Client: My nanobody covers a mostly helical surface, with some adjoining loops, on the SAV-6107-like HEPN domain-containing protein from Corynebacterium.

The target sequence is: MGDVISATTRFERVGGKRAQFFSKAHILLEQAHTYRGEGDLLLALEMSYQSALRTAGAVVAGSDVAARKRKPKSAWDQLQLVGDEAAEWAAELSQFSTIRSRASSGLDITLSAADLDRFMARVALFLEEAQHGFSPSVDAA

The starting nanobody is: QLQLVESGGGLVQAGGSMRLSCAASRNSDILTIGWHRQAPGKQRELVAKIIILIPTYADSVKGRFTISRDNTKNTVYLQMNSLKVEDTAVYYCAAQLVTSRNRYWGQGTQVTVSS

Computed backbone of the complex, before any changes:
Amino acid sequence: MGDVISATTRFERVGGKRAQFFSKAHILLEQAHTYRGEGDLLLALEMSYQSALRTAGAVVAGSDVAARKRKPKSAWDQLQLVGDEAAEWAAELSQFSTIRSRASSGLDITLSAADLDRFMARVALFLEEAQHGFSPSVDAA
Amino acid sequence: QLQLVESGGGLVQAGGSMRLSCAASRNSDILTIGWHRQAPGKQRELVAKIIILIPTYADSVKGRFTISRDNTKNTVYLQMNSLKVEDTAVYYCAAQLVTSRNRYWGQGTQVTVSS
Repeated sequence: MGDVISATTRFERVGGKRAQFFSKAHILLEQAHTYRGEGDLLLALEMSYQSALRTAGAVVAGSDVAARKRKPKSAWDQLQLVGDEAAEWAAELSQFSTIRSRASSGLDITLSAADLDRFMARVALFLEEAQHGFSPSVDAA
Repeated sequence: QLQLVESGGGLVQAGGSMRLSCAASRNSDILTIGWHRQAPGKQRELVAKIIILIPTYADSVKGRFTISRDNTKNTVYLQMNSLKVEDTAVYYCAAQLVTSRNRYWGQGTQVTVSS
């Protein structure tokens, strides 16, 4: 660290952090697809979850939450502070943490390929919406 | 379009049990499926849902209600035990697809718990 830099440079580093997090999120999701295709379901699940974490980090980095002196430790708790739509995502994706933990430990659930595909598709939607702005949810007929 | 059809509602005495069913027209792209309820004059509230494999429950029904899923029939069940008058409501099946944050709703089934 240790940069003595202009306001423009500091501003670019903040925007760069958001872009770096999105770039990492995309790489991790691509890795998840690779592991899925190889039949490594638990590795695909882990990479997908890590993609979701980086996506949350990107959203937080681009928000006023990033500048707060005190903020929660959990990525999902930080995401909850960004706005109503982000809070809905955070509530949902924190439940994925439970799925990941239980599946990885082999405790009381076995993740099927179909379940993994649902999880990966949901992370892909989160990443897409985070990059292009969250849309309001609408009840379907 | 995803279609959700509830069944199993009706009249039951307090302390009794009832099982609701929700048949979905398909399953492969459902992220969440579960139950909400709306009592007269109140807002619709979550009762129970399954996200992929994990059930969650409202505090008011924990220990009394059980949600389960039959993957072979595209059907989710809500077993309601130790029913209270306060459980009286229209119960709606609700689902979200993996591709959207929107919810699909069933038409609802009335549950009436008499004292």

Consultant: Every structure here, and every gain, loss or tie, is computed rather than measured. Numbering runs sequentially along each chain, with no antibody scheme. Each trial mutates the parent, meaning the best nanobody so far.

Client: Does L53W/R101S sacrifice binding strength?

Consultant: Yes, predicted strength drops sharply. In the parent, CDR2's L53 rests against target D115, while CDR3's R101 forms salt bridges with target E85 and E88. The variant has no reliable pose, so added bulk, lost charge or both could be responsible.

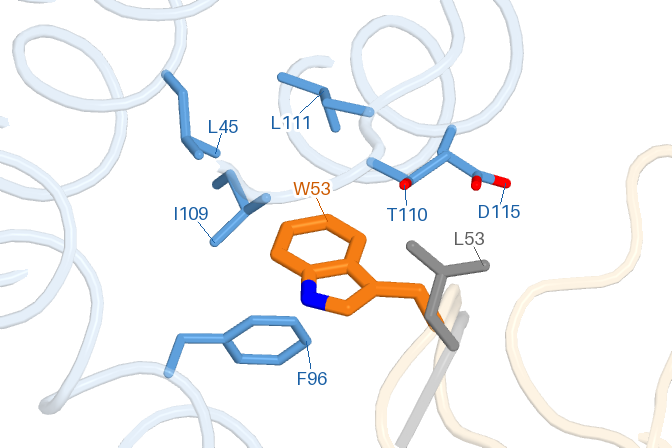
L53W near target F96, I109, L111 and D115, with the old side chain gray, the new one orange and target residues blue. Here and below, any dashes link polar atoms that lie close in one sampled model; a bond that most other predictions lack is treated as absent in the text.

Client: Would swapping the parent for S28E improve our hit?

Consultant: No, it's a predicted setback. The backbone of S28 in CDR1 hydrogen-bonds to target R118, whereas glutamate holds no lasting contact. An acid might seem suited to arginine, but it probably disturbs the loop shape behind that bond.

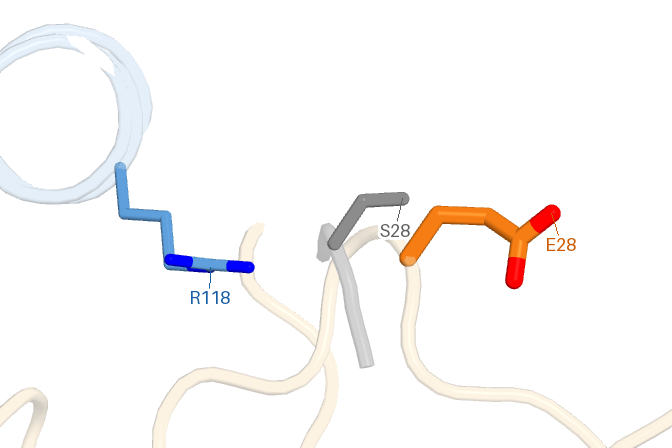
S28E beside target R118.

Client: Is I51F/I54N going to bind worse?

Consultant: Yes, worse in the model. In CDR2, F51 adds target E92 and I99 to isoleucine's contacts with Q95 and F96. N54 trades packing on target I99 for a hydrogen bond to target R102. Elsewhere, binder S28, L31 and R101 lose target R118, F96 and W89 respectively, suggesting that local gains unsettle the wider fit.

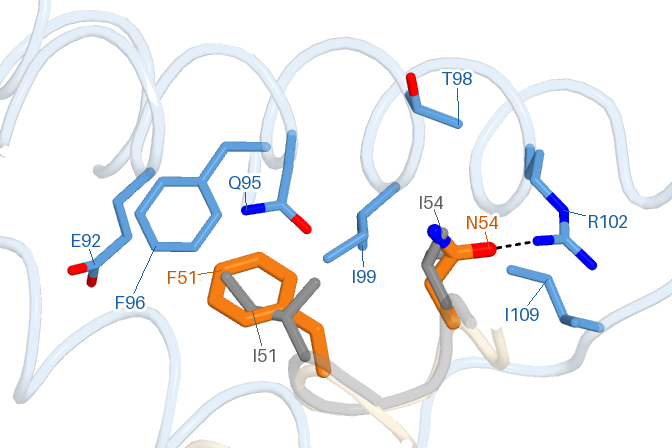
I51F/I54N with target E92, Q95, F96, I99 and R102.

Client: Does L31H/I51V cost binding strength?

Consultant: Yes, it's expected to. Binder L31 and I51 both touch target F96. A more polar histidine and a shorter valine may cover that ring poorly, though there is no dependable pose to confirm it.

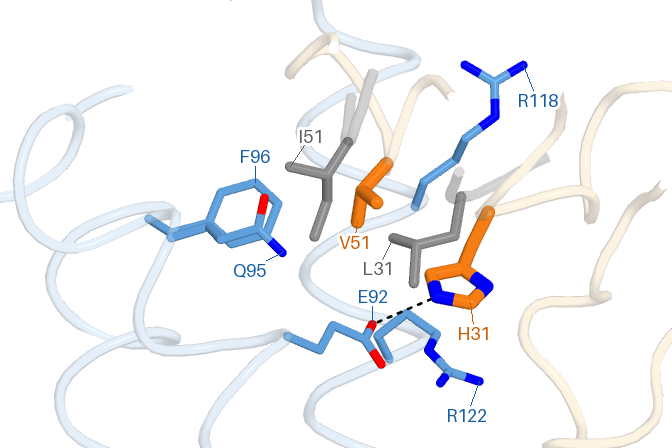
L31H/I51V with target Q95, F96 and R122.

Client: Would switching to L53V improve our hit?

Consultant: Yes, it's a predicted improvement, and it becomes the parent. Binder residue 53 moves from target D115 to I109 and L111, while binder I52 gains target R118. Those nonpolar partners plausibly suit a hydrocarbon side chain better than aspartate does.

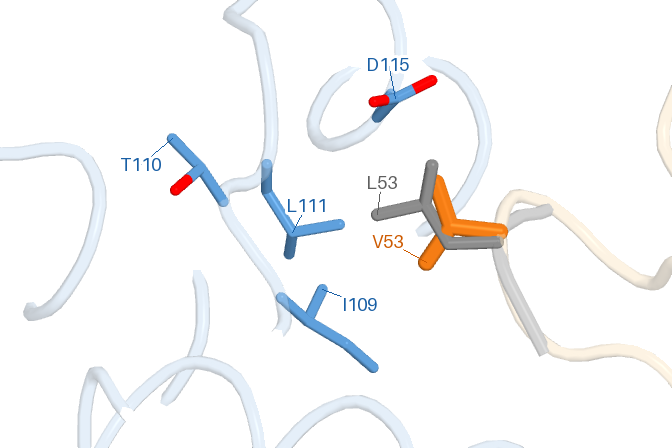
L53V among target I109, L111 and D115.

Client: Will I51F/V53I bind the target worse?

Consultant: Yes, by prediction it will. Both larger side chains touch more of the target, including I99, but binder L31 loses target F96, binder I54 loses target I109, and binder N102 loses its hydrogen bond to target V138. The extra bulk seems to displace other contacts.

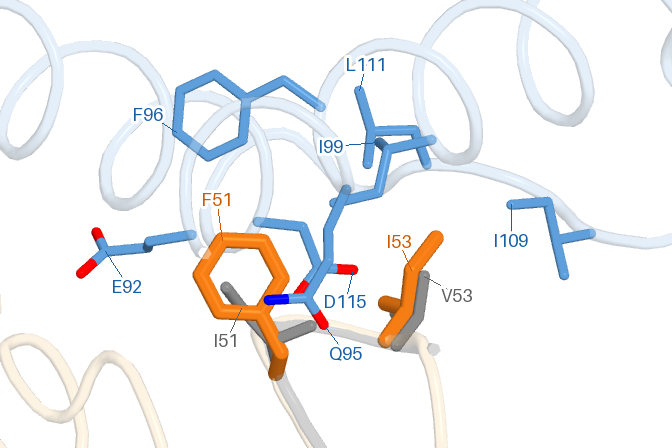
I51F/V53I with target F96, I99, I109 and L111.

Client: Does I52Y/S100V give up binding strength?

Consultant: Yes, the computed loss is large. Binder I52 sits among target F96, I99, D115, R118 and F119, and binder S100 bonds through its backbone to target R122. Tyrosine may be too big, or valine may distort CDR3; no trustworthy pose emerges to tell us.

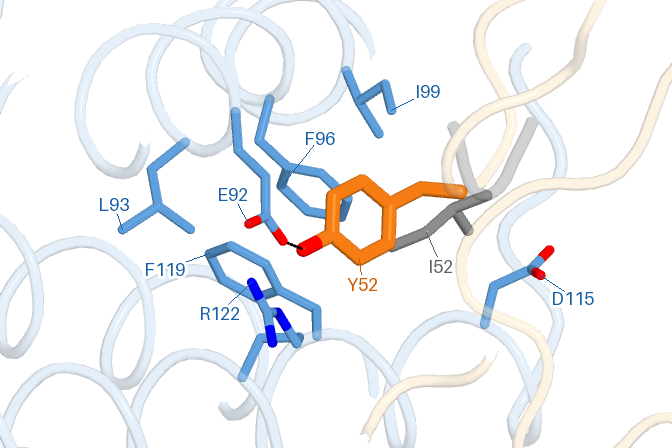
I52Y with target F96, I99, D115 and F119.

Client: Would replacing the parent with N27T/I54Q be an improvement?

Consultant: No, it's a lateral change in the model, so the parent stays. T27 keeps CDR1's backbone bond to target R118. Q54 still touches target I99 and hydrogen-bonds to target R102, though it loses I109. Glutamine's longer stem may let it combine packing with polar bonding.

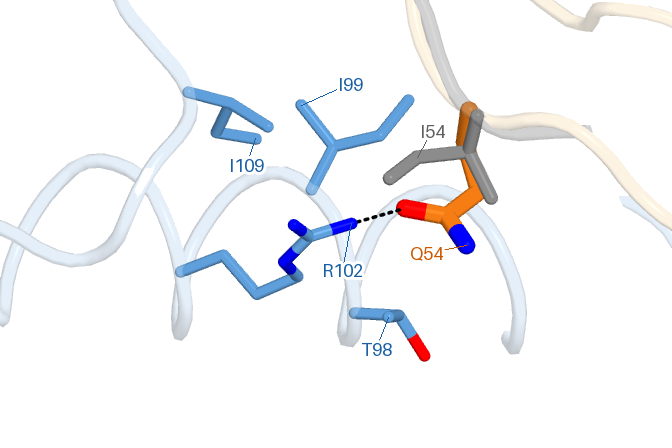
I54Q with target I99, R102 and I109.

Client: Is D29A/I52F going to bind worse?

Consultant: Yes, it's predicted to be far worse. Binder D29 has no stable target contact, though it could shape CDR1, and the variant has no convincing pose. This is another aromatic at binder position 52, so I suspect crowding near target F96 and F119, but neither trial isolates it.

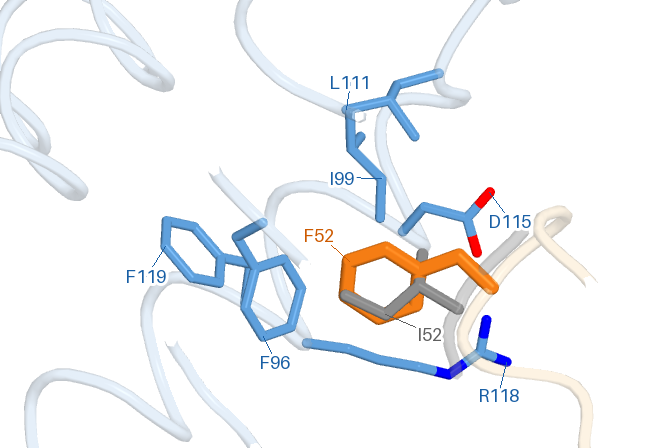
I52F with target F96, I99, R118 and F119.

Client: Does T56E/R103Y sacrifice strength?

Consultant: No, predicted strength improves, and both mutations carry forward. In CDR2, T56 only grazes target Q95, whereas the longer glutamate hydrogen-bonds to it. In CDR3, Y103 keeps a backbone bond to target A140 but drops the one to V138. Binder I51 gains target E92, and binder W105 stops packing against target D139. The new bond may help, but neither mutation can take sole credit.

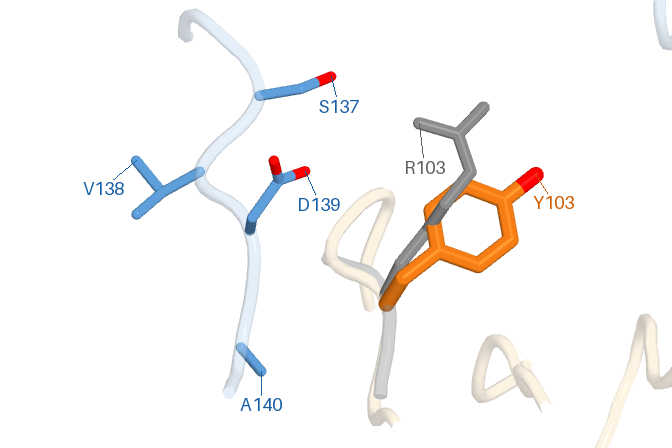
R103Y beside target V138, D139 and A140.

Client: Would trading this parent for I51F/S100P improve our hit?

Consultant: No, it's a major predicted setback. Binder I51 lies against target E92, Q95 and F96, and S100 supplies a backbone bond to target R122. Proline restricts the backbone and might spoil that geometry, but without a credible pose this remains conjecture.

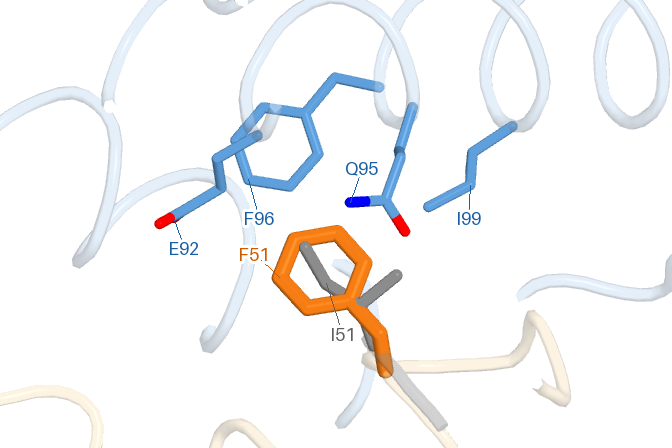
I51F with target E92, Q95, F96 and I99.

Client: Is I51F alone going to bind worse?

Consultant: Yes, the model makes it worse. The ring adds target I99, but binder L31 and I52 both lose target F96, and I52 also loses target R118. In this parent, phenylalanine apparently fits at its neighbors' expense.

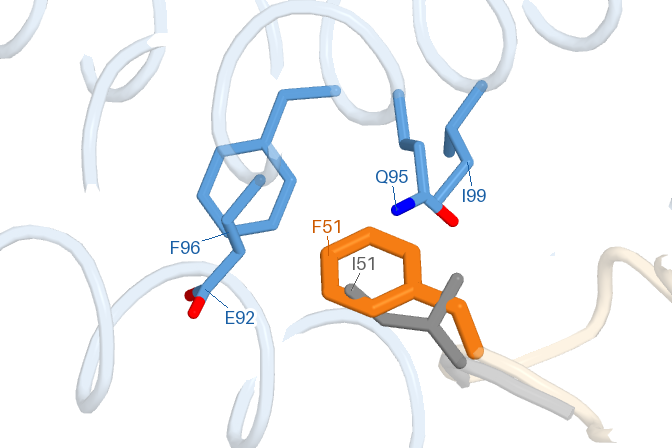
I51F alone, with target E92, Q95, F96 and I99.

Client: Does I54L/R101D cost binding strength?

Consultant: Yes, a large loss is predicted. Binder I54 touches target I99 and I109, while binder R101 pairs with target E85, E88 and E129. Leucine is a conservative change, whereas aspartate would face three acids. Repulsion is plausible, although the variant's pose is unresolved.

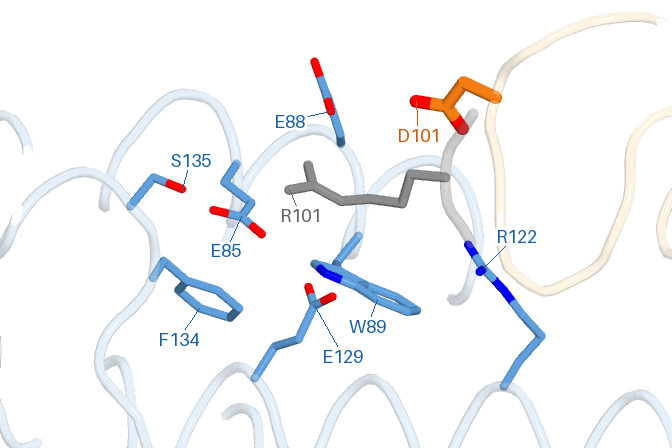
R101D with target E85, E88, W89 and E129.

Client: Would I30Y/R101N improve on the parent?

Consultant: No, it's a severe computed setback. Binder I30 offers a backbone bond to target R118, which tyrosine might disturb. Asparagine lacks arginine's charge and may be too short to reach target W89. No reliable pose distinguishes these explanations.

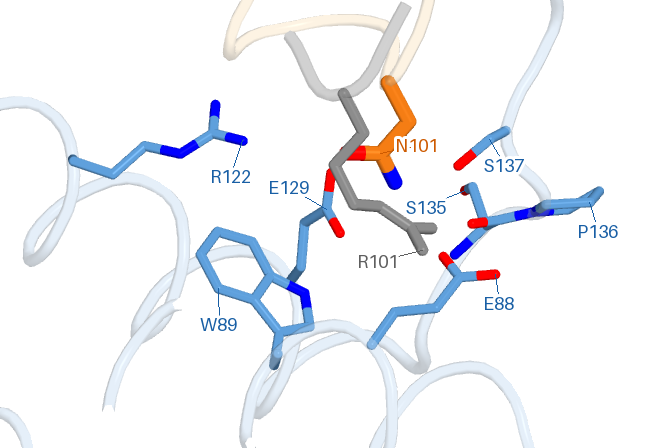
R101N laid onto the parent's pose, with target E88, W89 and E129.

Client: Will R101M/Y104L bind worse?

Consultant: No, it's expected to bind about equally, and the parent stays. M101 gives up the salt bridges and a hydrogen bond to target S135 but still lies against target W89. L104 loses tyrosine's contact with target A140. This suggests that reaching the tryptophan may matter more than positive charge.

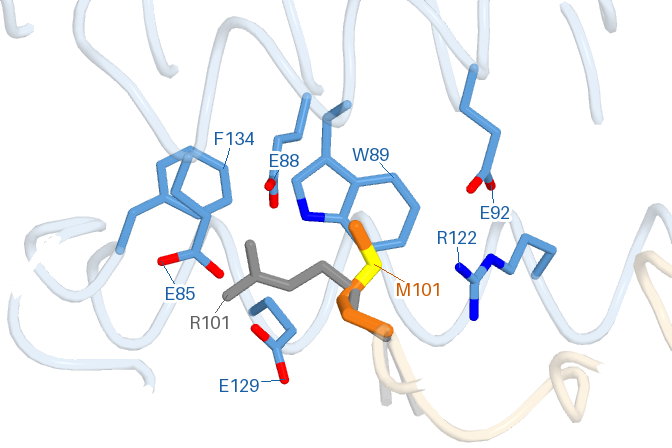
R101M with target E85, E88, W89 and E129.

Client: Does L31A/I51F sacrifice binding strength?

Consultant: No, predicted strength improves, and both mutations are kept. A31 releases target F96 but still touches R122. F51 keeps target E92 and F96, leaves Q95, and reaches L93 and R122. Binder V53 gains target D115 and binder I54 gains target Q95 and F96, while binder I52 loses target I99 and binder E56 loses its bond to target Q95. Since I51F alone hurts the same parent, trimming L31 probably makes room for the ring to settle differently.

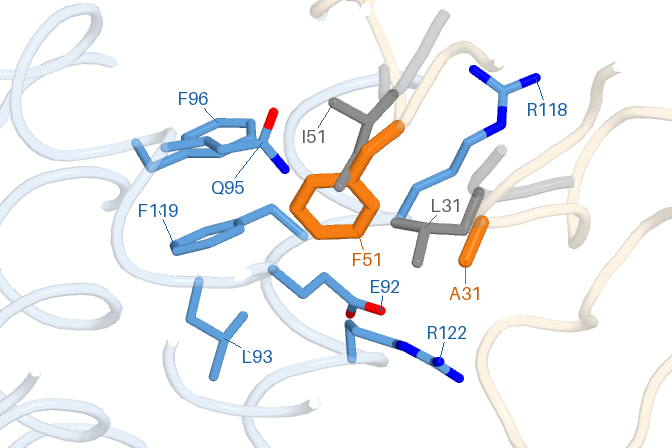
L31A/I51F with target E92, L93, F96 and R122.

Client: Which design ranks best overall?

Consultant: The one carrying L31A/I51F/L53V/T56E/R103Y. It is predicted to be far better than the start, and its interface is modelled with confidence.

Its sequence is: QLQLVESGGGLVQAGGSMRLSCAASRNSDIATIGWHRQAPGKQRELVAKIFIVIPEYADSVKGRFTISRDNTKNTVYLQMNSLKVEDTAVYYCAAQLVTSRNYYWGQGTQVTVSS

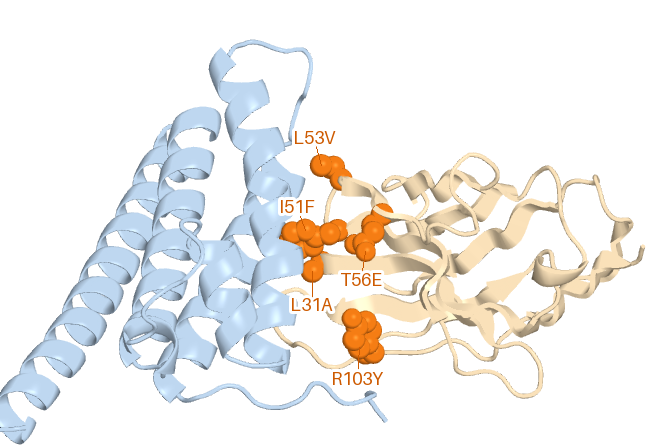
The whole final complex, with the target pale blue, the binder pale orange and side chains that differ from the start as orange spheres.

Client: What does this target want from a binder?

Consultant: The predictions favor backbone hydrogen bonds to two target arginines: R118 from binder positions 27, 28 and 30, and R122 from 97 and 100. They also favor a fitted nonpolar CDR2 around target F96, with isoleucine at 52, valine at 53, and phenylalanine at 51 only alongside alanine at 31. Binder position 54 appears to accept isoleucine or glutamine, and E56 with Y103 helps as a pair. Binder position 101 seems to need a long side chain, arginine or methionine, against target W89.

They disfavor glutamate at binder position 28, and F51 beside L31. Aromatics at 52, valine or proline at 100, and short polar or acidic residues at 101 also look risky, though that evidence comes only from paired mutations.